The target is a DUF427 domain-containing protein from Actinomycetota, and the sequence shown may be a single domain of it. The site spans strands and loops, mixing aromatic side chains with acidic and basic ones.

Target sequence: MYVSSQIEIEATKRRVTVRIGNTTIAESTRAQRMTEGDLPVRHYLPSEDVMMEMLEPSETITHCPYKGDARYWNVTVEGSEFKDMVWSYSTPLEEVSAIAGLLCFYDERVSLEVGE

The binder is an antibody Fv that starts as: VH: QVQLVESGGGVVRPGRSLRLSCAASGFTFGEYNMNWVRQAPGKGLEWVAYISAFKGKTYYRDSVKGRFTISRDDSKNTLYLQMNSLRTEDTAVYYCARVLEVKIVPEFPSDPMDVWGLGTTVTVSS VL: DIVMTQSPLSLSVTPGEPASISCRSSQSLLLLPGVSFLDWYLQKPGHSPQLLIYLASTRASGVPDRFSGSGSGTEYTLKISRVEAEDVGVYYCMQTIEWPRTFGQGTKLEIK

Predicted starting complex, target first:
Amino acid sequence: MYVSSQIEIEATKRRVTVRIGNTTIAESTRAQRMTEGDLPVRHYLPSEDVMMEMLEPSETITHCPYKGDARYWNVTVEGSEFKDMVWSYSTPLEEVSAIAGLLCFYDERVSLEVGE
Amino acid sequence: QVQLVESGGGVVRPGRSLRLSCAASGFTFGEYNMNWVRQAPGKGLEWVAYISAFKGKTYYRDSVKGRFTISRDDSKNTLYLQMNSLRTEDTAVYYCARVLEVKIVPEFPSDPMDVWGLGTTVTVSS
Amino acid sequence: DIVMTQSPLSLSVTPGEPASISCRSSQSLLLLPGVSFLDWYLQKPGHSPQLLIYLASTRASGVPDRFSGSGSGTEYTLKISRVEAEDVGVYYCMQTIEWPRTFGQGTKLEIK
């Protein structure tokens, strides 16, 4: 079903805004937009565009044979902790090197808006 | 203690409605995806409906689409199943189940059901 | 819809002896190398179902290590190395790779 040849990465200047409730966690015009076959589109954001003080490292680590090891962060907003809401591939495989160190939020759990 | 308790079952005639409730306790309900699963008398398990945490994305088995509505109220720690236009083939014990989201790769979480309720019985008969 | 077929539909086992239950899917449940979206549940008499195995081979919390799962693609097996009286019930496999989610028809395990 899922194969690495279906991964496409495209830099976008469209404004990506990430919120939990009314709190903005990230806002970027420098996202790397990834499409992977039939998977949801993902937006990988530079850490400079993310409110990193709201993130705490998680002990969760996973492995993708096509991208490498992913690490995760928990997000705390107004005293509520949301576990493993953000992931990043810090040393991804060469084919996806454009997302190295970038942060990706779960669209399913956050409010993610792409401007235009 | 993590617990799910269903209620709202009963005996009704075809074409009528029932609303099932599932009360959650012992965990942060709003963070978990949830399922309804049913079991007709003497039969196997049958998935009915799913609702995601946060955005409330829903999926239904074809035989209940348009008749059943899954919903949640996170402030009350309660999952619901509104069942309209009931048919005799809807007769079953209905379970709510908590999804344990298992991270394998970030893009594809696995969704096993790690906590199940006690079940509530719905009987649809003429 | 993915059809899940279990065999046998029932089996009778002497306590202390092994048991093996097969589950076949009409389509591959393999998402990535080593990642199959197949879960196993046990429903003991008079009880709600309980999770035994997820992702084909990972034991759920609190499940004894006499339970093991294996398989890939379209064929999966649940093994119980030494059956105990508490293992009586109906075993179900379930796929979670696509909607709608579907269960096998169940395998009833009884003690001789």

Binder residues carry H: for the heavy chain or L: for the light chain, and target residues have no prefix. Numbering runs sequentially along each chain. Every structure and effect described here is computed, not measured. Each candidate is built on and compared with the reference, the best design so far, and its mutations are kept only if it improves on that design.

In your view, is the candidate with H:K103F and H:V105F a gain or a loss for binding?

Prediction: Seemingly a loss. In the starting CDR-H3, H:K103 lies against Y72, D84 and Y106, near the like-charged R109, while H:V105 rests on C64. The candidate cannot be placed reliably on the target. Two bulky rings may be more than this stretch accommodates, but neither can be blamed alone. The starting design remains the reference.

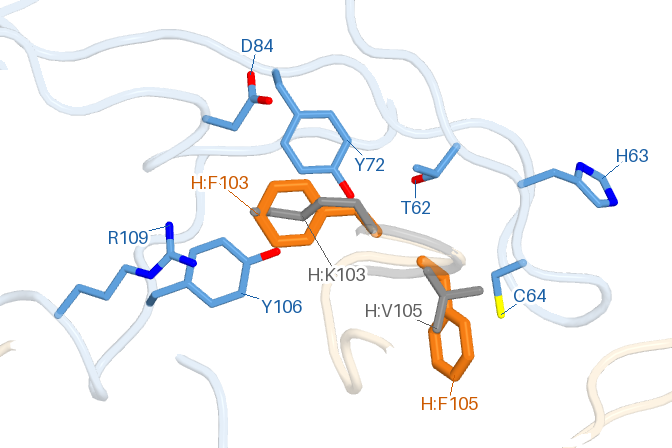
H:K103F and H:V105F near C64, Y72, D84 and Y106, with old side chains gray, new ones orange and target residues blue. In every panel, a dashed line is a polar contact in that particular model; some don't hold up in repeat predictions, and the text doesn't count them.

Statement: L:L32Y would impair recognition of the target. True?

Prediction: Not true; recognition would improve. In CDR-L1, the leucine touches Y2, P65 and Y66. The tyrosine keeps P65 and Y66, reaches V3, E36 and C64, and hydrogen bonds to E36 and K67. Nearby, L:P33 gains contact with P65, though H:E107 loses a hydrogen bond to Y44. A ring with a polar tip seems to suit a patch bordered by charges. This candidate becomes the reference.

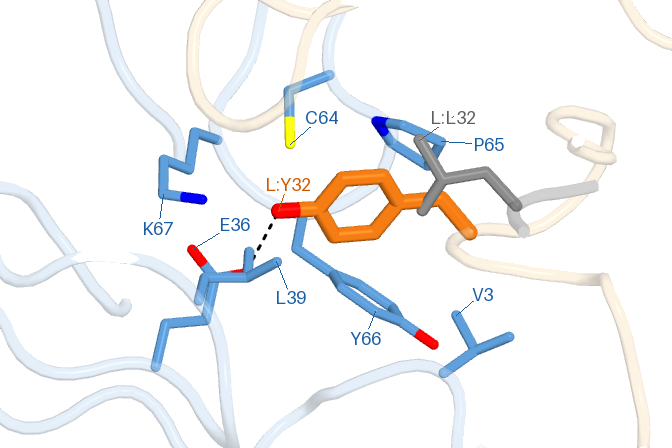
L:L32Y among E36, C64, P65, Y66 and K67.

Suppose H:F108R and L:L30S were present. Would the antibody become a poorer binder?

Prediction: No, a better one. L:L30 only grazes M1, whereas the serine sits against Y2 and forms a backbone-to-backbone hydrogen bond with V3. L:Y32 also picks up S4. In CDR-H3, arginine leans on L39 just as phenylalanine does. The smaller serine may let the two backbones approach, although the credit cannot be divided. Both mutations carry forward.

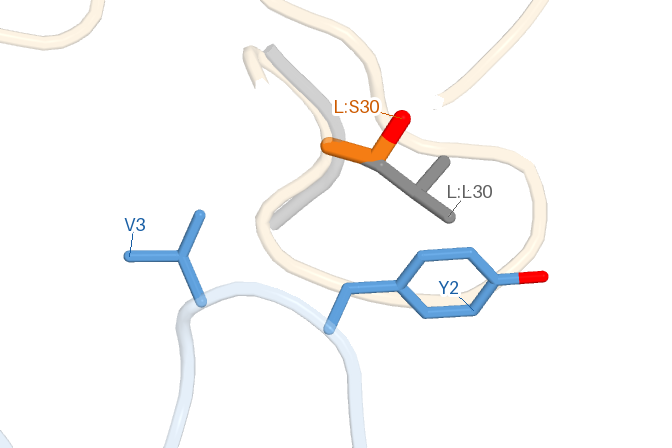
L:L30S beside Y2 and V3.

Give a verdict on H:E101M with L:L31F: tighter, looser, or the same binding?

Prediction: Looser. H:E101 only brushes R109 in this reference. The methionine settles on Y106, and H:K103 gains a salt bridge with D84. L:F31 keeps the leucine's contacts with V3, S4 and L39 and adds another hydrogen bond to S4 through its backbone. These apparent gains do not explain the decline, and neither mutation is kept.

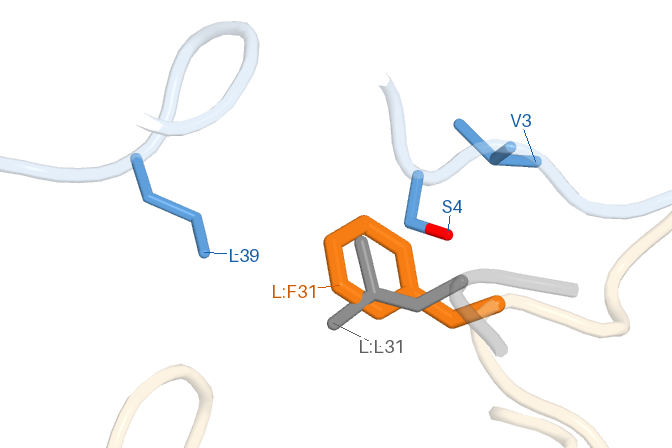
L:L31F with V3, S4 and L39.

Does L:Y32F enhance binding to the target?

Prediction: No, it greatly reduces binding. Phenylalanine still meets P65 and Y66, and trades S4 and C64 for V3 and L39, but it cannot make the tyrosine's hydrogen bonds to E36 and K67. L:S30 also loses contact with Y2. Since only a hydroxyl is removed, those bonds probably supply much of the tyrosine's value. The reference keeps L:Y32.

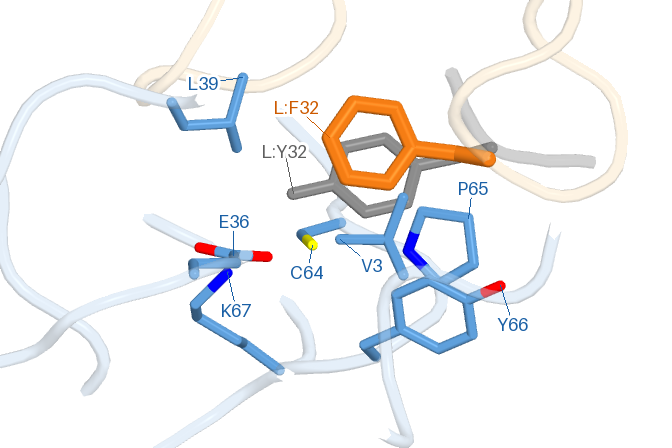
L:Y32F near E36, L39, P65, Y66 and K67.

In terms of binding, is H:K55N with H:I104K an improvement or a regression over the reference?

Prediction: An improvement. In CDR-H2, H:K55 hydrogen bonds to the backbone of D107 and V110 and lies along E108, while asparagine merely skims E108. At H:104, both isoleucine and lysine hardly reach T62 and H63. The contacts offer no clear reason for the gain, and either mutation could be responsible. Both enter the reference.

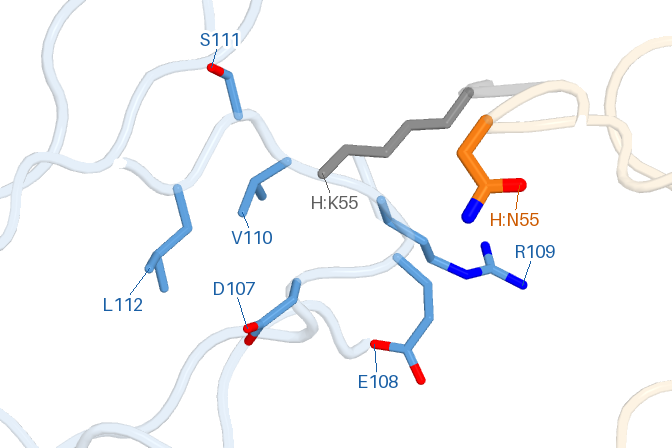
H:K55N beside D107, E108, R109 and V110.

Would you call H:F54I with H:E107R a gain or a loss for binding?

Prediction: Seemingly a large loss. In the reference, H:F54 rests on R109. H:E107 forms a salt bridge with K67 and hydrogen bonds to Y89 and, through its backbone, to R42, despite lying near the acidic E36. No dependable bound arrangement emerges for the candidate. Arginine beside K67 would plausibly be repelled, though losing the ring at H:54 may also matter. Both are discarded.

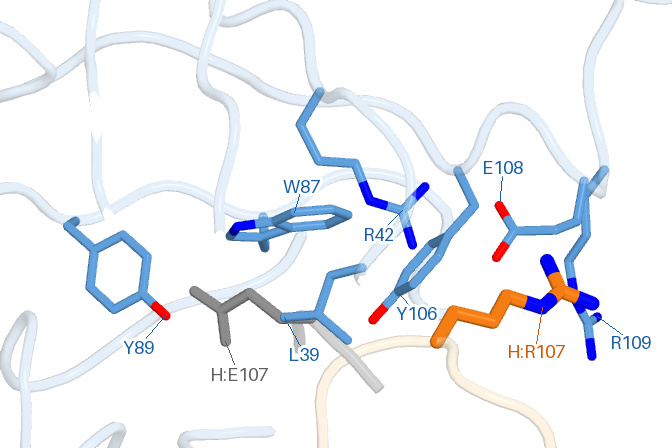
H:E107R, laid onto the earlier design's pose, with R42, W87, Y89 and Y106.

Statement: L:Y32L would impair recognition of the target. True?

Prediction: True, recognition would be severely impaired. Returning to leucine removes both the ring that lies against E36, C64, P65 and Y66 and the hydroxyl that bonds to E36 and K67. The new contacts are uncertain, but the result agrees with L:Y32F: hydrophobic packing alone appears insufficient here. Tyrosine stays.

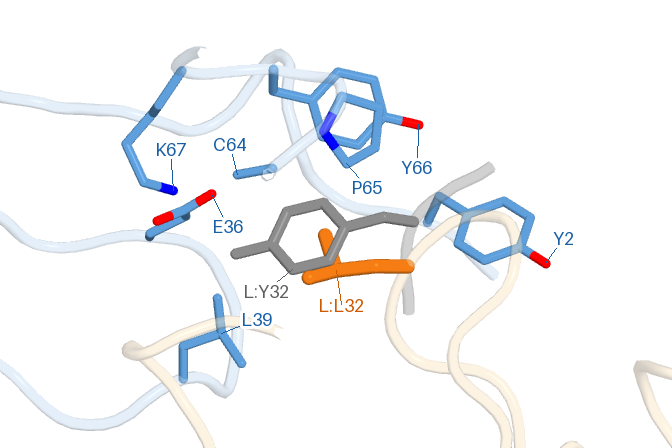
L:Y32L with Y2, E36, P65, Y66 and K67.

Suppose H:E101K were present. Would the antibody bind more poorly?

Prediction: Yes, much more poorly. In the current reference, this CDR-H3 glutamate forms a salt bridge with R109, whereas lysine finds no lasting partner on the target. Replacing an attraction with a like charge is the probable cause. That fits the milder decline of the candidate carrying neutral H:E101M, although a second mutation clouds the comparison. Glutamate stays.

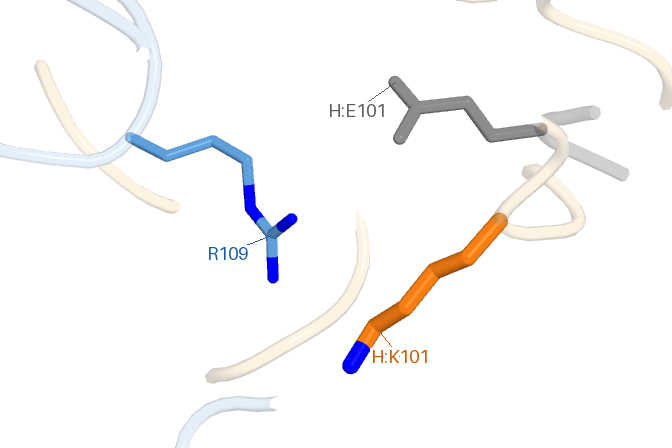
H:E101K and the target's R109.

Give a verdict on H:E107D: tighter, looser, or the same binding?

Prediction: Far looser. Aspartate retains the K67 salt bridge and the bonds to R42 and Y89, and remains near E36. It even adds a hydrogen bond to Y44, while H:N55 gains one to the backbone of E108. The contacts leave the loss unexplained, though a side chain one carbon shorter might reach the same partners only under strain. The mutation is dropped.

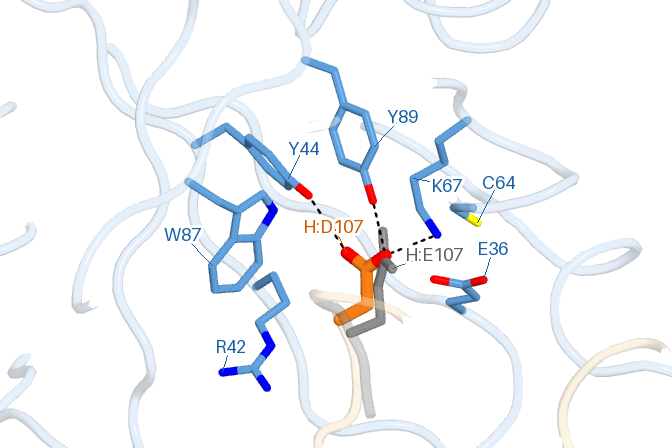
H:E107D among E36, R42, Y44, K67 and Y89.

Does the candidate with H:R108F and L:P33L enhance binding?

Prediction: No, it sharply reduces binding. Phenylalanine keeps the arginine's contact with L39 and adds P40. Leucine keeps the proline's contacts with P65 and Y66 but gives up Y2. Elsewhere, H:V105 and L:Y32 both leave C64 and H:P106 leaves A70, although H:N55 gains bonds to the backbone of D107 and E108. The rigid proline may help shape CDR-L1, but its effect is not isolated. The reference stands.

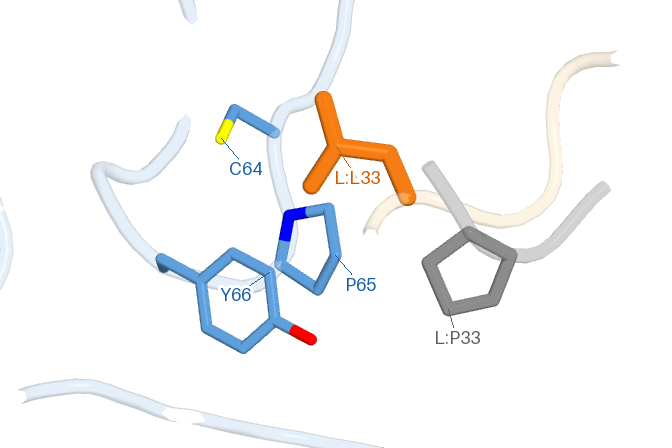
L:P33L near C64, P65 and Y66, with the old binder laid onto the new pose.

For binding, is H:E107L an improvement or a regression over the reference?

Prediction: A major regression. A leucine side chain can neither pair with K67 nor hydrogen bond to Y89 as glutamate does, and the candidate has no trustworthy placement. Any relief from removing a negative charge near E36 appears to be outweighed. Glutamate is retained.

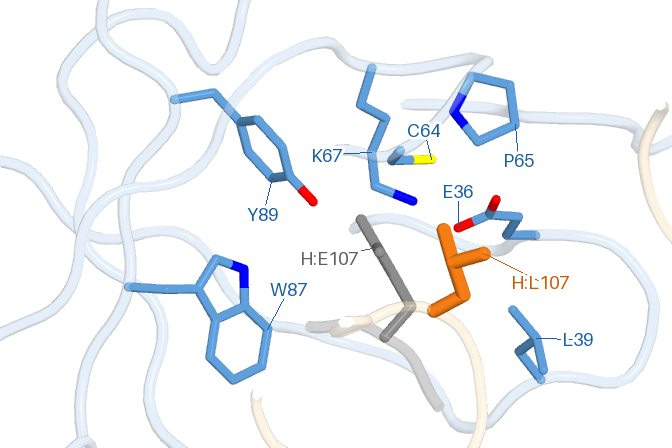
H:E107L with E36, K67, W87 and Y89.

In your view, is H:K103M with H:E107D a gain or a loss for binding?

Prediction: Seemingly a heavy loss. H:K103 lies on Y72 and Y106, while methionine meets D84, Y106 and R109 and bonds to Y106 through its backbone. Aspartate keeps the K67 salt bridge but loses the Y89 bond. H:E31 gains F82 and H:P109 gains E108, yet H:V105 parts from C64, and H:P106 from A70 and Y89. H:E107D alone is already very costly, so the methionine's effect is unclear. Neither carries forward.

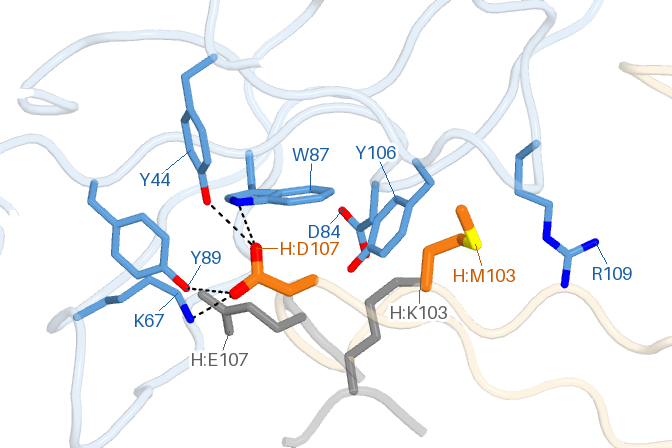
H:E107D and H:K103M with K67, D84, Y89, Y106 and R109.

Statement: H:N55K with L:Y32N would impair recognition of the target. True?

Prediction: True, and greatly so. H:N55 has only a glancing contact with E108, whereas L:Y32 both packs against the target and bonds to E36 and K67. The candidate's binding geometry is unresolved. Asparagine at L:32 is polar but probably too short to do the tyrosine's work, and the restored lysine may contribute too. The reference is unchanged.

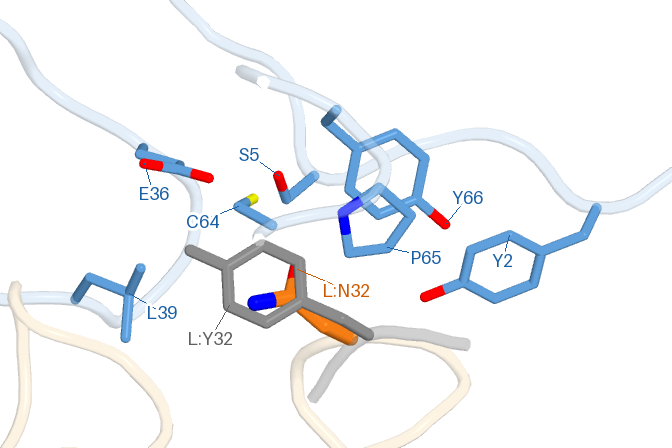
L:Y32N near E36, C64, P65 and Y66.

Suppose H:K103I were present. Would this make a poorer binder?

Prediction: Yes, a poorer one. Lysine stretches across Y72 and Y106, while isoleucine contacts only Y72. A long, flexible chain may span the two rings better than a short, branched one, which is also compatible with the loss for the candidate carrying the stiffer H:F103. Lysine stays.

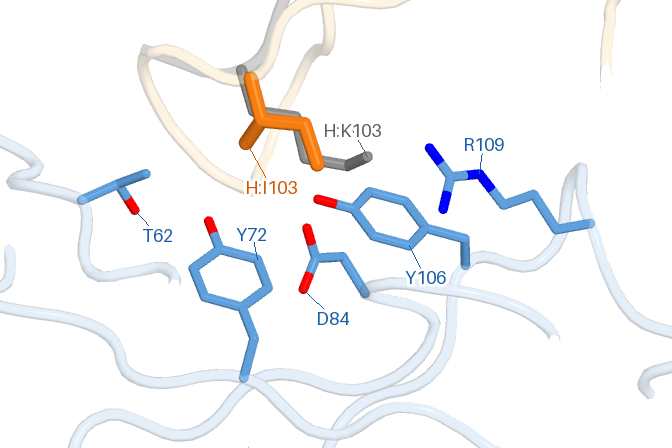
H:K103I with Y72, D84, Y106 and R109.

Give a verdict on H:N55K with H:E107D: tighter, looser, or the same binding?

Prediction: Much looser. The pair alters a marginal contact with E108 and shortens the acid that engages K67 and Y89. The resulting complex is too uncertain for its contacts to be read. The outcome echoes H:E107D alone, so it says little about H:55. Both mutations are set aside.

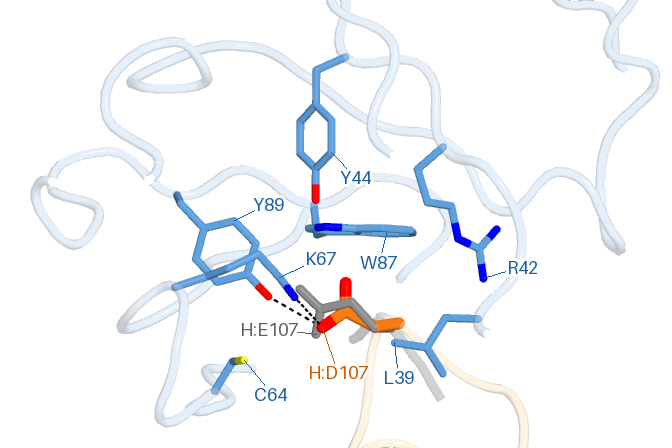
H:E107D near R42, Y44, K67 and Y89.

Does H:E107S together with L:Y32F enhance binding?

Prediction: No, it strongly reduces binding. In the reference, both positions engage K67, H:E107 by a salt bridge and L:Y32 by a hydrogen bond. Serine lacks the charge and phenylalanine lacks the hydroxyl, and no convincing fit to the target emerges. Depriving K67 of both partners is a likely reason. Neither mutation is adopted.

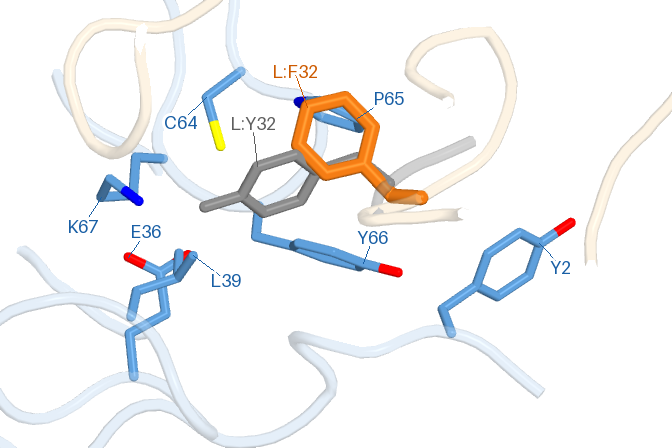
L:Y32F beside E36, C64, P65, Y66 and K67.

The best design overall carries H:K55N, H:I104K, H:F108R, L:L30S and L:L32Y. It is predicted to bind far better than the start, and its interface is modelled with confidence.

Its sequence is: VH: QVQLVESGGGVVRPGRSLRLSCAASGFTFGEYNMNWVRQAPGKGLEWVAYISAFNGKTYYRDSVKGRFTISRDDSKNTLYLQMNSLRTEDTAVYYCARVLEVKKVPERPSDPMDVWGLGTTVTVSS VL: DIVMTQSPLSLSVTPGEPASISCRSSQSLSLYPGVSFLDWYLQKPGHSPQLLIYLASTRASGVPDRFSGSGSGTEYTLKISRVEAEDVGVYYCMQTIEWPRTFGQGTKLEIK

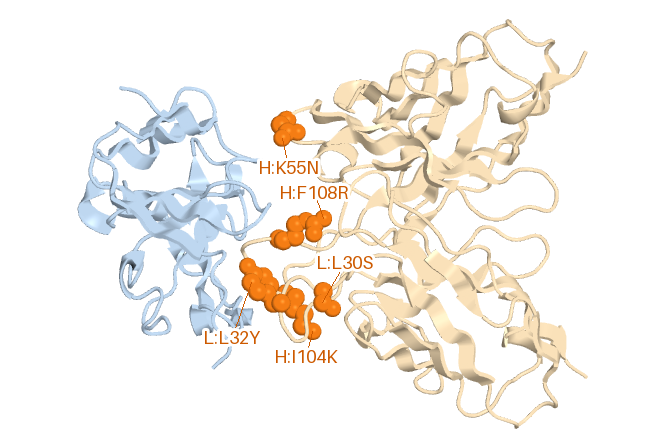
The whole final complex, with the target pale blue, the binder pale orange and side chains that differ from the start as orange spheres.

The predictions favor a binder that engages K67 from both chains. At L:32 they favor tyrosine, with its ring against C64, P65 and Y66 and its hydroxyl bonded to E36 and K67. At H:107 they favor glutamate, whose length seems to matter as well as its charge. They also favor an acid at H:101 facing R109, and a long lysine at H:103 across Y72 and Y106.

Around these positions, H:P106 nestles among A70, Y72, W87 and Y89, H:V105 meets C64, H:F54 meets R109, and L:P33 lies on Y2, P65 and Y66, though none is varied alone. Serine at L:30 with arginine at H:108, and asparagine at H:55 with lysine at H:104, are supported only as pairs.

The changes to avoid are a positive charge facing R109, a shortened or missing acid at H:107, and loss of the tyrosine hydroxyl at L:32. Even conservative mutations at the last two positions carry a large predicted cost, and extra contacts elsewhere do not ensure better predicted binding.